Researcher: The target is a CarD-like/TRCF RNAP-interacting domain-containing protein from Bacillaceae: MFHIGDLVIYSGQGICRVDDICDKTYKDMTKTYYVLHPIENSQGLTISIPIDNHKIFIDKLMNKAEAEKIIQSFASKGIDWIEKPQTRNQVFHEIVNSGNRMEIAKVANTLLRRKSKMEAKGKKFHESDAKLLTNIQDILFKELAIVLNCSYEEIYDKVDKMIHA

The starting antibody Fv, numbered sequentially along each chain, is: VH: QVQLQESGPGLVKPSGTLSLTCTVSGAPINGLLAYSWVRQPPGKGLEWIGEFKGSVNTNYNPSLKSRVTISVDKSKNQFSLKLSSVTAADTAVYYCARSLLEIIPGERPLAYWGQGTLVTVSS VL: DIQLTQSPSFLSASVGDRVTITCRASQGIGGFVAWYQQKPGKAPKLLIYAASKLQSGVPSRFSGSGSGTEFTLTISSLQPEDFATYYCQRYDDDVLTFGQGTKLEIK

Modelled complex:
């Protein structure tokens, strides 16, 4: 059960705030809805989630203990490298879509370490890997920043130091 | 005001790959919205090809799924369609479109559309 | 897959007439339809979403209703600019489906 003012993750993609809980009627059916707005909402998006089935669409933020464990996970190796780019892209996307923060962090860790290795050799980091890494950082690192009450740059720097330690 | 514009080659050889880009202006590509490709053969109805939702999620028309790739480039504010192994049946006007800012789960109204671009598959 | 069948496929009417177009889904499940208007050489324009909600800037003579397997678009008093092709659309199980279209022509 969420309350007005709570932060949530909508569809594993964006951090939103519950701004209202109200009844809405669509063609003779009245249900109670959470009304969400993204915390960065320059376009004026509104998201209405029926409370009966809200768990399909929204999830709570991680707690501070979970966020700290995820940060520390970057000190260890990620997951096994998959050589074929198309297969790798598919497997990593499935993990990211699962919403499991620790497993998503392992994908990010793996991609960050591969990026560092390729740059040290003067080799090109694959474009699909770069796009996926940027997406993970835009979502996961923002969540970590909010939960740990620090800036996105501070999260980025912490992870970077752990990768290169 | 958000605007969408399709671009790419208007002629594709049979067995080749159809490749189109949709340039989004007036608003950044938003991970909470859906971005679709829809086509219309001359004189026929609308056929949904697929959508890109979020940063990494794609859903495809089951009848085209094996030949379709939709991707996004946020740095250029563009999303793309590739349709492989084309035949004359793939000749159509291709539209890109974006979903509505009022999001209700289970609905996918396409509120903003490009002008469309004709792609002809011919030798 | 959900099939959407519109009826009629073709309709001839006069300015001022009340017009109703029906969209039938092959199976009844939770969810609603959207309605689009398309004029020759132009992209489709969203009219109605969530079965009955009017898109911003669409005249109030357009209305939508229905649930389950049967949905309707109604134009209460036909205007000259309303002669076009109309499509219903549904989104279910991550698949977006259009009806085959209804062409509305001037009598």
């Amino acid at each position: 059960m969420f309350h007005i003012g709570d932060l949530v993750i909508y569809s594993g993609q964006g951090i939103c705030r519950v701004d209202d809980i109200c009844d809405k009627t669509y063609k003779d059916m009245t249900k109670t809805y959470y009304v969400l707005h993204p915390i960065e909402n320059s376009q004026g998006l509104t998201i209405s989630i029926p409370i009966d089935n809200h768990k399909i669409f929204i999830d709570k933020l991680m707690n501070k203990a979970e966020a700290e464990k995820i940060i520390q996970s970057f000190a260890s190796k990620g997951i096994d490298w998959i050589e074929k780019p198309q297969t790798r892209n598919q497997v990593f996307h499935e993990i990211v879509n699962s919403g499991n923060r620790m497993e998503i962090a392992k994908v990010a860790n793996t991609l960050l370490r591969r990026k560092s290795k390729m740059e040290a050799k003067g080799k090109k980091f694959h474009e699909s890997d770069a796009k996926l890494l940027t997406n993970i950082q835009d979502i996961l690192f923002k969540e970590l920043a909010i939960v740990l009450n620090c800036s996105y740059e501070e999260i980025y720097d912490k992870v970077d130091k752990m990768i290169h330690a | 005001q958000v605007q969408l514009q399709e671009s790419g080659p208007g002629l594709v050889k049979p067995s080749g790959t159809l490749s189109l880009t949709c340039t989004v202006s007036g608003a950044p590509i938003n991970g909470l919205l859906a971005y679709s490709w829809v086509r219309q053969p001359p004189g026929k109805g609308l056929e949904w090809i697929g959508e890109f939702k979020g940063s990494v999620n794609t859903n495809y028309n089951p009848s085209l799924k094996s030949r379709v790739t939709i991707s996004v480039d946020k740095s250029k504010n563009q999303f793309s369609l590739k349709l492989s192994s084309v035949t004359a049946a793939d000749t159509a006007v291709y539209y890109c479109a974006r979903s509505l800012l009022e999001i209700i789960p289970g609905e996918r109204p396409l509120a903003y559309w490009g002008q469309g671009t004709l792609v002809t598959v011919s030798s | 897959d959900i099939q959407l069948t519109q009826s009629p496929s073709f309709l001839s009417a006069s300015v001022g007439d009340r017009v109703t177009i029906t969209c039938r889904a092959s199976q009844g499940i939770g969810g609603f339809v959207a309605w689009y208007q398309q004029k020759p050489g132009k992209a489709p324009k969203l009219l109605i979403y969530a079965a009955s909600k009017l898109q911003s800037g669409v005249p109030s003579r357009f209305s939508g209703s229905g649930s389950g397997t049967e949905f309707t678009l109604t134009i209460s008093s036909l205007q000259p600019e309303d002669f076009a092709t109309y499509y219903c659309q549904r989104y279910d199980d991550d698949v977006l489906t259009f009806g085959q279209g209804t062409k509305l022509e001037i009598k």

Modeller: Nothing here is measured in a lab: the structures are predictions, and each effect is judged from the modelled interface.

Researcher: What does the first trial, light K53W in CDR-L2, do?

Modeller: It is predicted to be strongly deleterious. Light K53 rests against target Y26, and with tryptophan there is no reliable pose. The rigid ring may not fit where flexible lysine does.

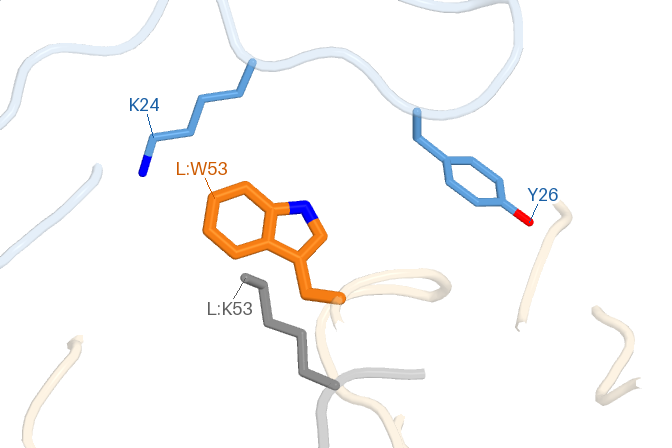
Light K53W near target K24 and Y26, with the old side chain gray, the new one orange and target residues blue. The close-ups each come from a single predicted structure, whose polar contacts are dashed; the description keeps to bonds found in a majority of the models.

Researcher: And heavy R98I, in CDR-H3?

Modeller: It scores far below the starting design. Heavy R98 hydrogen-bonds to target Q43, which an isoleucine side chain cannot do. That loss may explain why the variant finds no convincing placement.

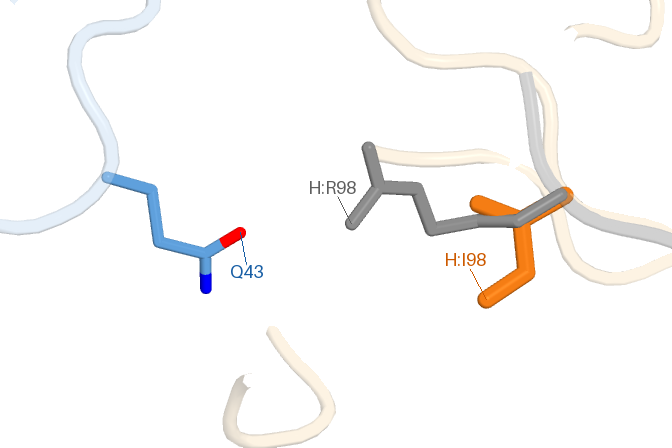
Heavy R98I laid onto the earlier pose, with target Q43.

Researcher: What about heavy L32W in CDR-H1, with heavy I103P and P105Y in CDR-H3?

Modeller: Predicted affinity is far lower, and the pose is uncertain. Originally, heavy L32 nestles among target Y10, Q13, P38 and L45, and heavy P105 meets target I49 and F57. Heavy I103 pairs its backbone with target T46 and S48. Proline lacks a backbone NH and could disrupt that pairing, but no substitution is isolated here.

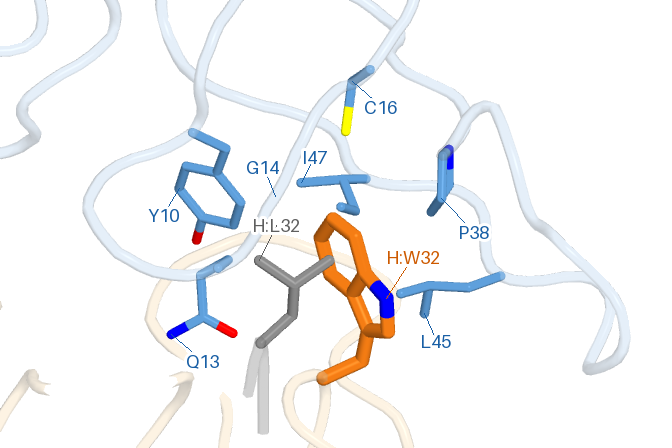
Heavy L32W among target Y10, Q13, P38 and L45.

Researcher: How does heavy L101F, in CDR-H3, fare?

Modeller: It scores far below the start. The leucine lies against target Q43 and L45 while its backbone bonds to that of target T46. Phenylalanine yields no dependable pose, perhaps because its ring crowds this spot.

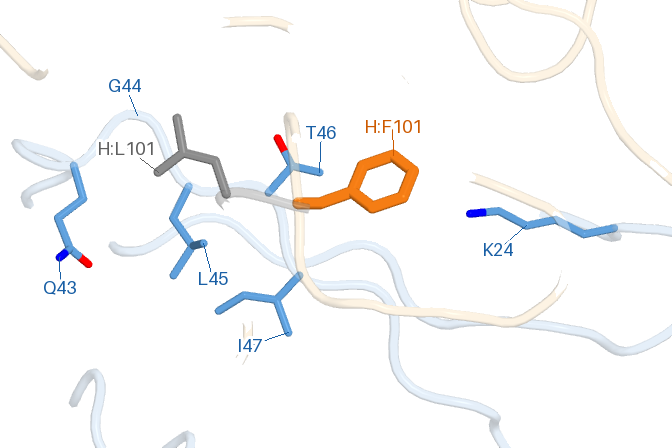
Heavy L101F beside target Q43, G44, L45 and T46.

Researcher: And heavy L101N?

Modeller: That is predicted to be beneficial and becomes the current lead. Asparagine keeps the contact with target L45 and the backbone bond to target T46, and adds a hydrogen bond to the backbone of target Q43. Light F32 also gains contact with target K27. A leucine-sized amide probably suits this site by satisfying a backbone polar group without adding bulk.

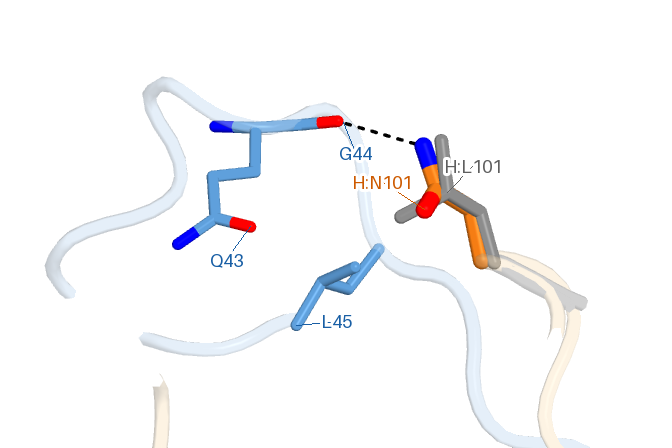
Heavy L101N beside target Q43, G44 and L45.

Researcher: On that lead, what do heavy S55K in CDR-H2 and heavy E102Y and I103F in CDR-H3 do?

Modeller: Together they are predicted to be strongly deleterious. In the lead, heavy S55 contacts target N135, heavy E102 only grazes target Y26 and T46, and heavy I103 sits against target Y10 and I47. All three replacements are larger, so crowding is plausible, but there is no trustworthy pose to show it.

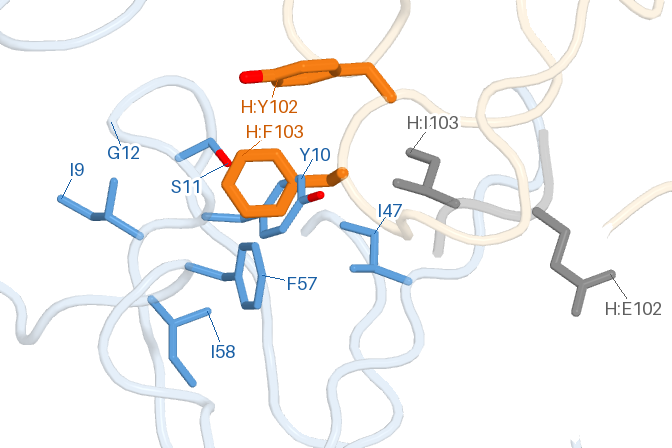
Heavy I103F and E102Y laid onto the earlier pose, near target Y10, I47 and F57.

Researcher: What about light D94N, in CDR-L3?

Modeller: It is predicted to be neutral and is not kept. Neither side chain touches the target consistently, so the charge probably matters little here.

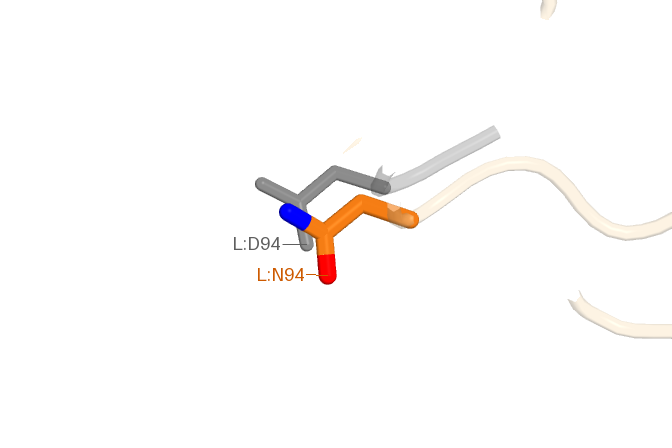
Light D94N, with no target residue close enough to draw.

Researcher: What happens with heavy I103T alone?

Modeller: Predicted affinity is far lower than the current lead's. Threonine still touches target I47 and bonds to target T46 and S48, but loses target Y10. The pose shifts: heavy L32 leaves target L45 and heavy V56 leaves target H93, although heavy N30 gains a bond to target Q13. Isoleucine's larger nonpolar surface seems to help seat the loop.

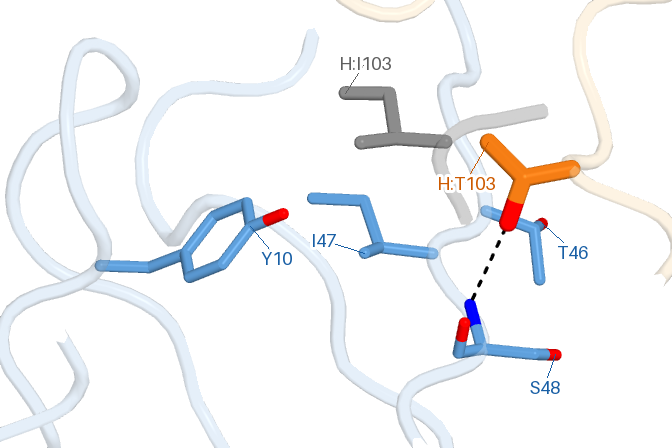
Heavy I103T with target Y10, T46, I47 and S48.

Researcher: And heavy V56Y, in CDR-H2?

Modeller: It scores about level with the current lead, so valine stays. Valine touches target helix residues H93 and V96; tyrosine also reaches target N135 and hydrogen-bonds to target N97. However, heavy S55 loses its backbone bond to target N135, which may cancel the gain.

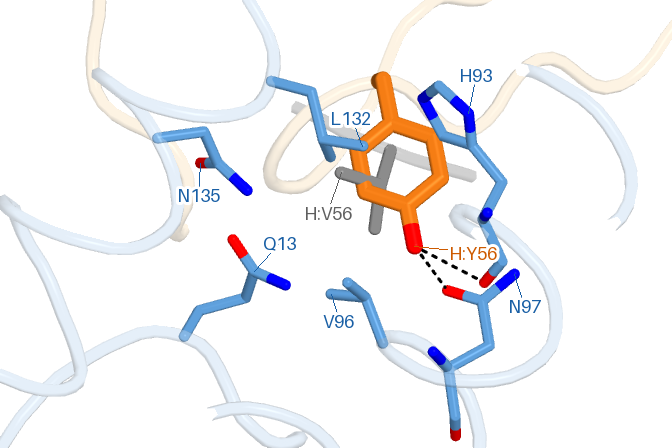
Heavy V56Y with target H93, V96, N97 and N135.

Researcher: How about heavy L32H in CDR-H1, with heavy V56R and N57Y in CDR-H2?

Modeller: The set scores below the current lead. Heavy H32 bonds to the backbone of target Q13 but loses target Y10, as does heavy I103. Heavy R56 bonds to target H93 but leaves target V96, and heavy Y57 gives up the hydrogen bond to target N97. The new polar contacts apparently do not repay these losses.

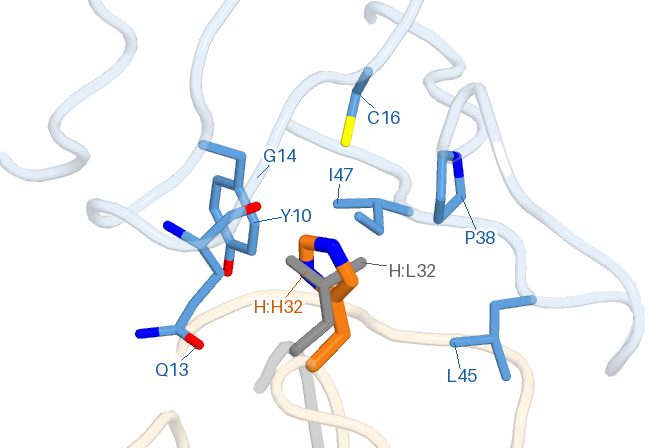
Heavy L32H among target Y10, Q13, P38, L45 and I47.

Researcher: What of heavy G54D in CDR-H2, with heavy E102N and P105Y in CDR-H3?

Modeller: Predicted affinity is much lower, with no credible pose. Heavy G54 and E102 scarcely reach the target in the lead, whereas heavy P105 lies against target Y10, I49 and F57. Losing that compact ring is a possible cause, though replacing glycine could also strain CDR-H2.

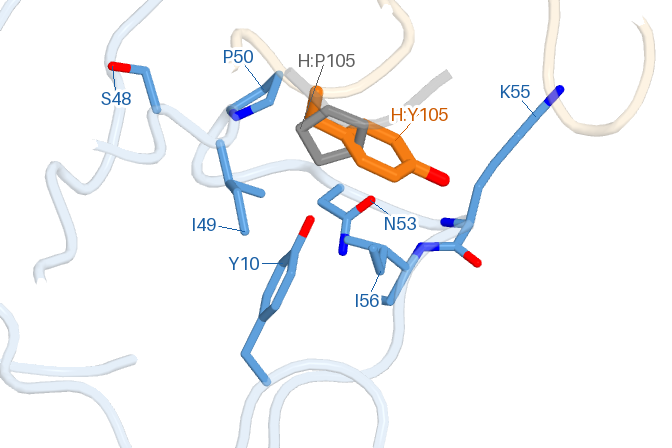
Heavy P105Y near target Y10, S48, I49 and P50.

Researcher: And heavy N30Q in CDR-H1, heavy V56N, and light G31F in CDR-L1?

Modeller: This trial is predicted to be deleterious. Heavy Q30 and light F31 turn glancing contacts into packing against target L45 and K27, respectively. But heavy N56 loses valine's hold on the target helix, heavy L32 leaves target L45, and heavy I103 leaves target Y10. The lost hydrophobic contacts may outweigh the additions.

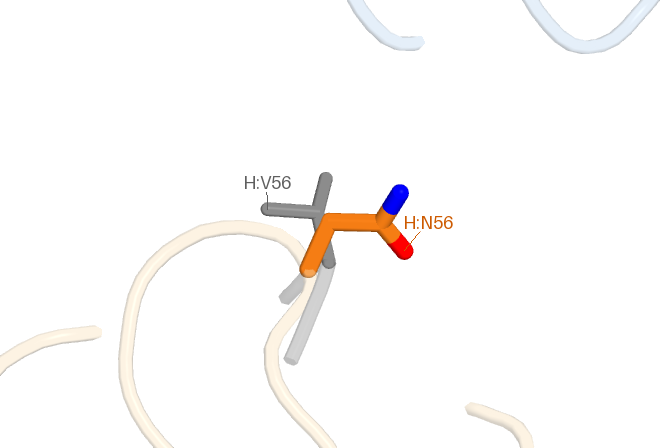
Heavy V56N, with the old binder laid onto the new pose and no target residue close enough to draw.

Researcher: What about heavy G31M in CDR-H1, with heavy V56A and I103L?

Modeller: It scores below the current lead. Methionine, like glycine, only brushes target Q13, and alanine falls short of target H93 and V96. Leucine preserves the backbone pairing but, like threonine, misses target Y10. Shape may therefore matter at heavy 103, though the three effects cannot be separated.

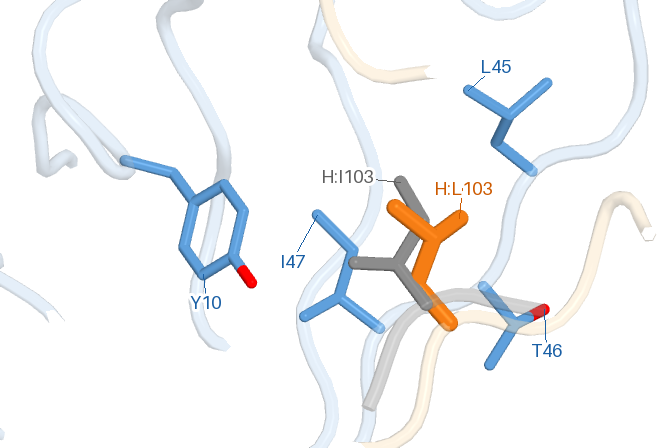
Heavy I103L with target Y10, L45, T46 and I47.

Researcher: How do heavy L33E in CDR-H1, heavy P105T and light G31T fare?

Modeller: They are predicted to be strongly deleterious, and no clear pose emerges. In the lead, heavy L33 covers target L45, heavy P105 meets target Y10, I49 and F57, and light G31 skims target K27. Charged or polar groups probably suit the two hydrophobic patches poorly.

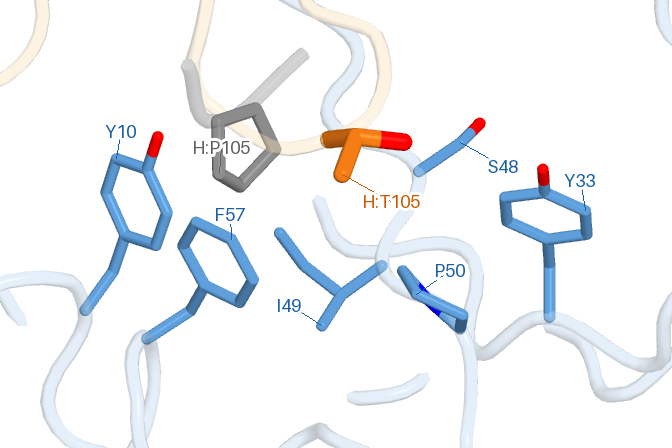
Heavy P105T near target Y10, I49, P50 and F57.

Researcher: And heavy P28M and G31N in CDR-H1, with heavy P109A in CDR-H3?

Modeller: Predicted affinity is higher, and all three enter the current lead. Heavy M28 keeps the backbone bond to target Q43 but loses proline's packing there. Heavy N31 now lies against target Q13 and hydrogen-bonds to target N135, and light A50 gains target Y26. Heavy 109 has no stable contact before or after. The new amide, reaching two polar residues, is a plausible contributor, but it is not tested alone.

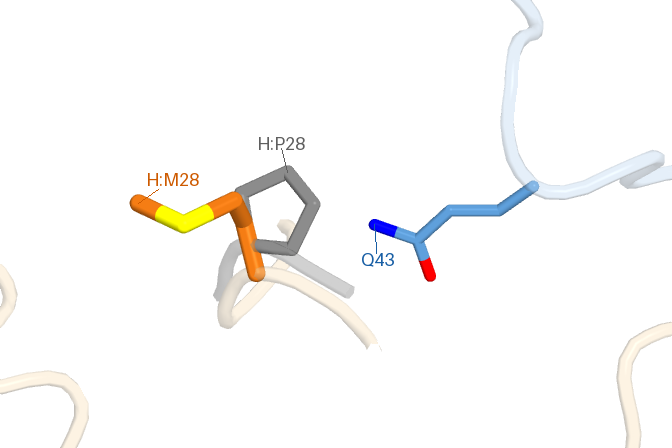
Heavy P28M beside target Q43.

Researcher: Which design is best overall?

Modeller: The one carrying heavy P28M, G31N, L101N and P109A. It scores far above the start, with moderate confidence in its predicted interface: VH: QVQLQESGPGLVKPSGTLSLTCTVSGAMINNLLAYSWVRQPPGKGLEWIGEFKGSVNTNYNPSLKSRVTISVDKSKNQFSLKLSSVTAADTAVYYCARSLNEIIPGERALAYWGQGTLVTVSS VL: DIQLTQSPSFLSASVGDRVTITCRASQGIGGFVAWYQQKPGKAPKLLIYAASKLQSGVPSRFSGSGSGTEFTLTISSLQPEDFATYYCQRYDDDVLTFGQGTKLEIK

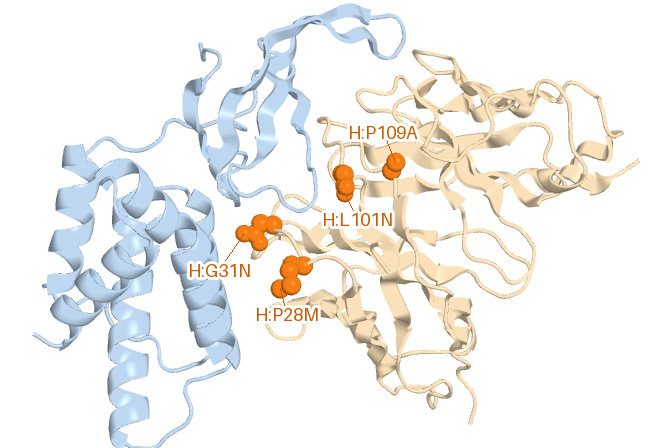
The final complex, with the target pale blue, the binder pale orange and side chains that differ from the start as orange spheres.

Researcher: What does this target want from a binder?

Modeller: The predictions favor a CDR-H3 that pairs its backbone with target T46 and S48. Along it, they favor a compact amide at heavy 101 for the backbone of target Q43, and isoleucine at heavy 103 against target Y10 and I47. They also favor keeping heavy R98 for target Q43 and light K53 for target Y26.

With less certainty, because the evidence comes from combined substitutions, they favor leucines at heavy 32 and 33 around target L45, proline at heavy 105 against target I49 and F57, and asparagine at heavy 31 near target Q13 and N135. Heavy 56 accepts valine or tyrosine against the target helix.

They argue against bulky rings at heavy 101 and light 53, and against trading away hydrophobic packing, especially on target Y10, for extra contacts elsewhere.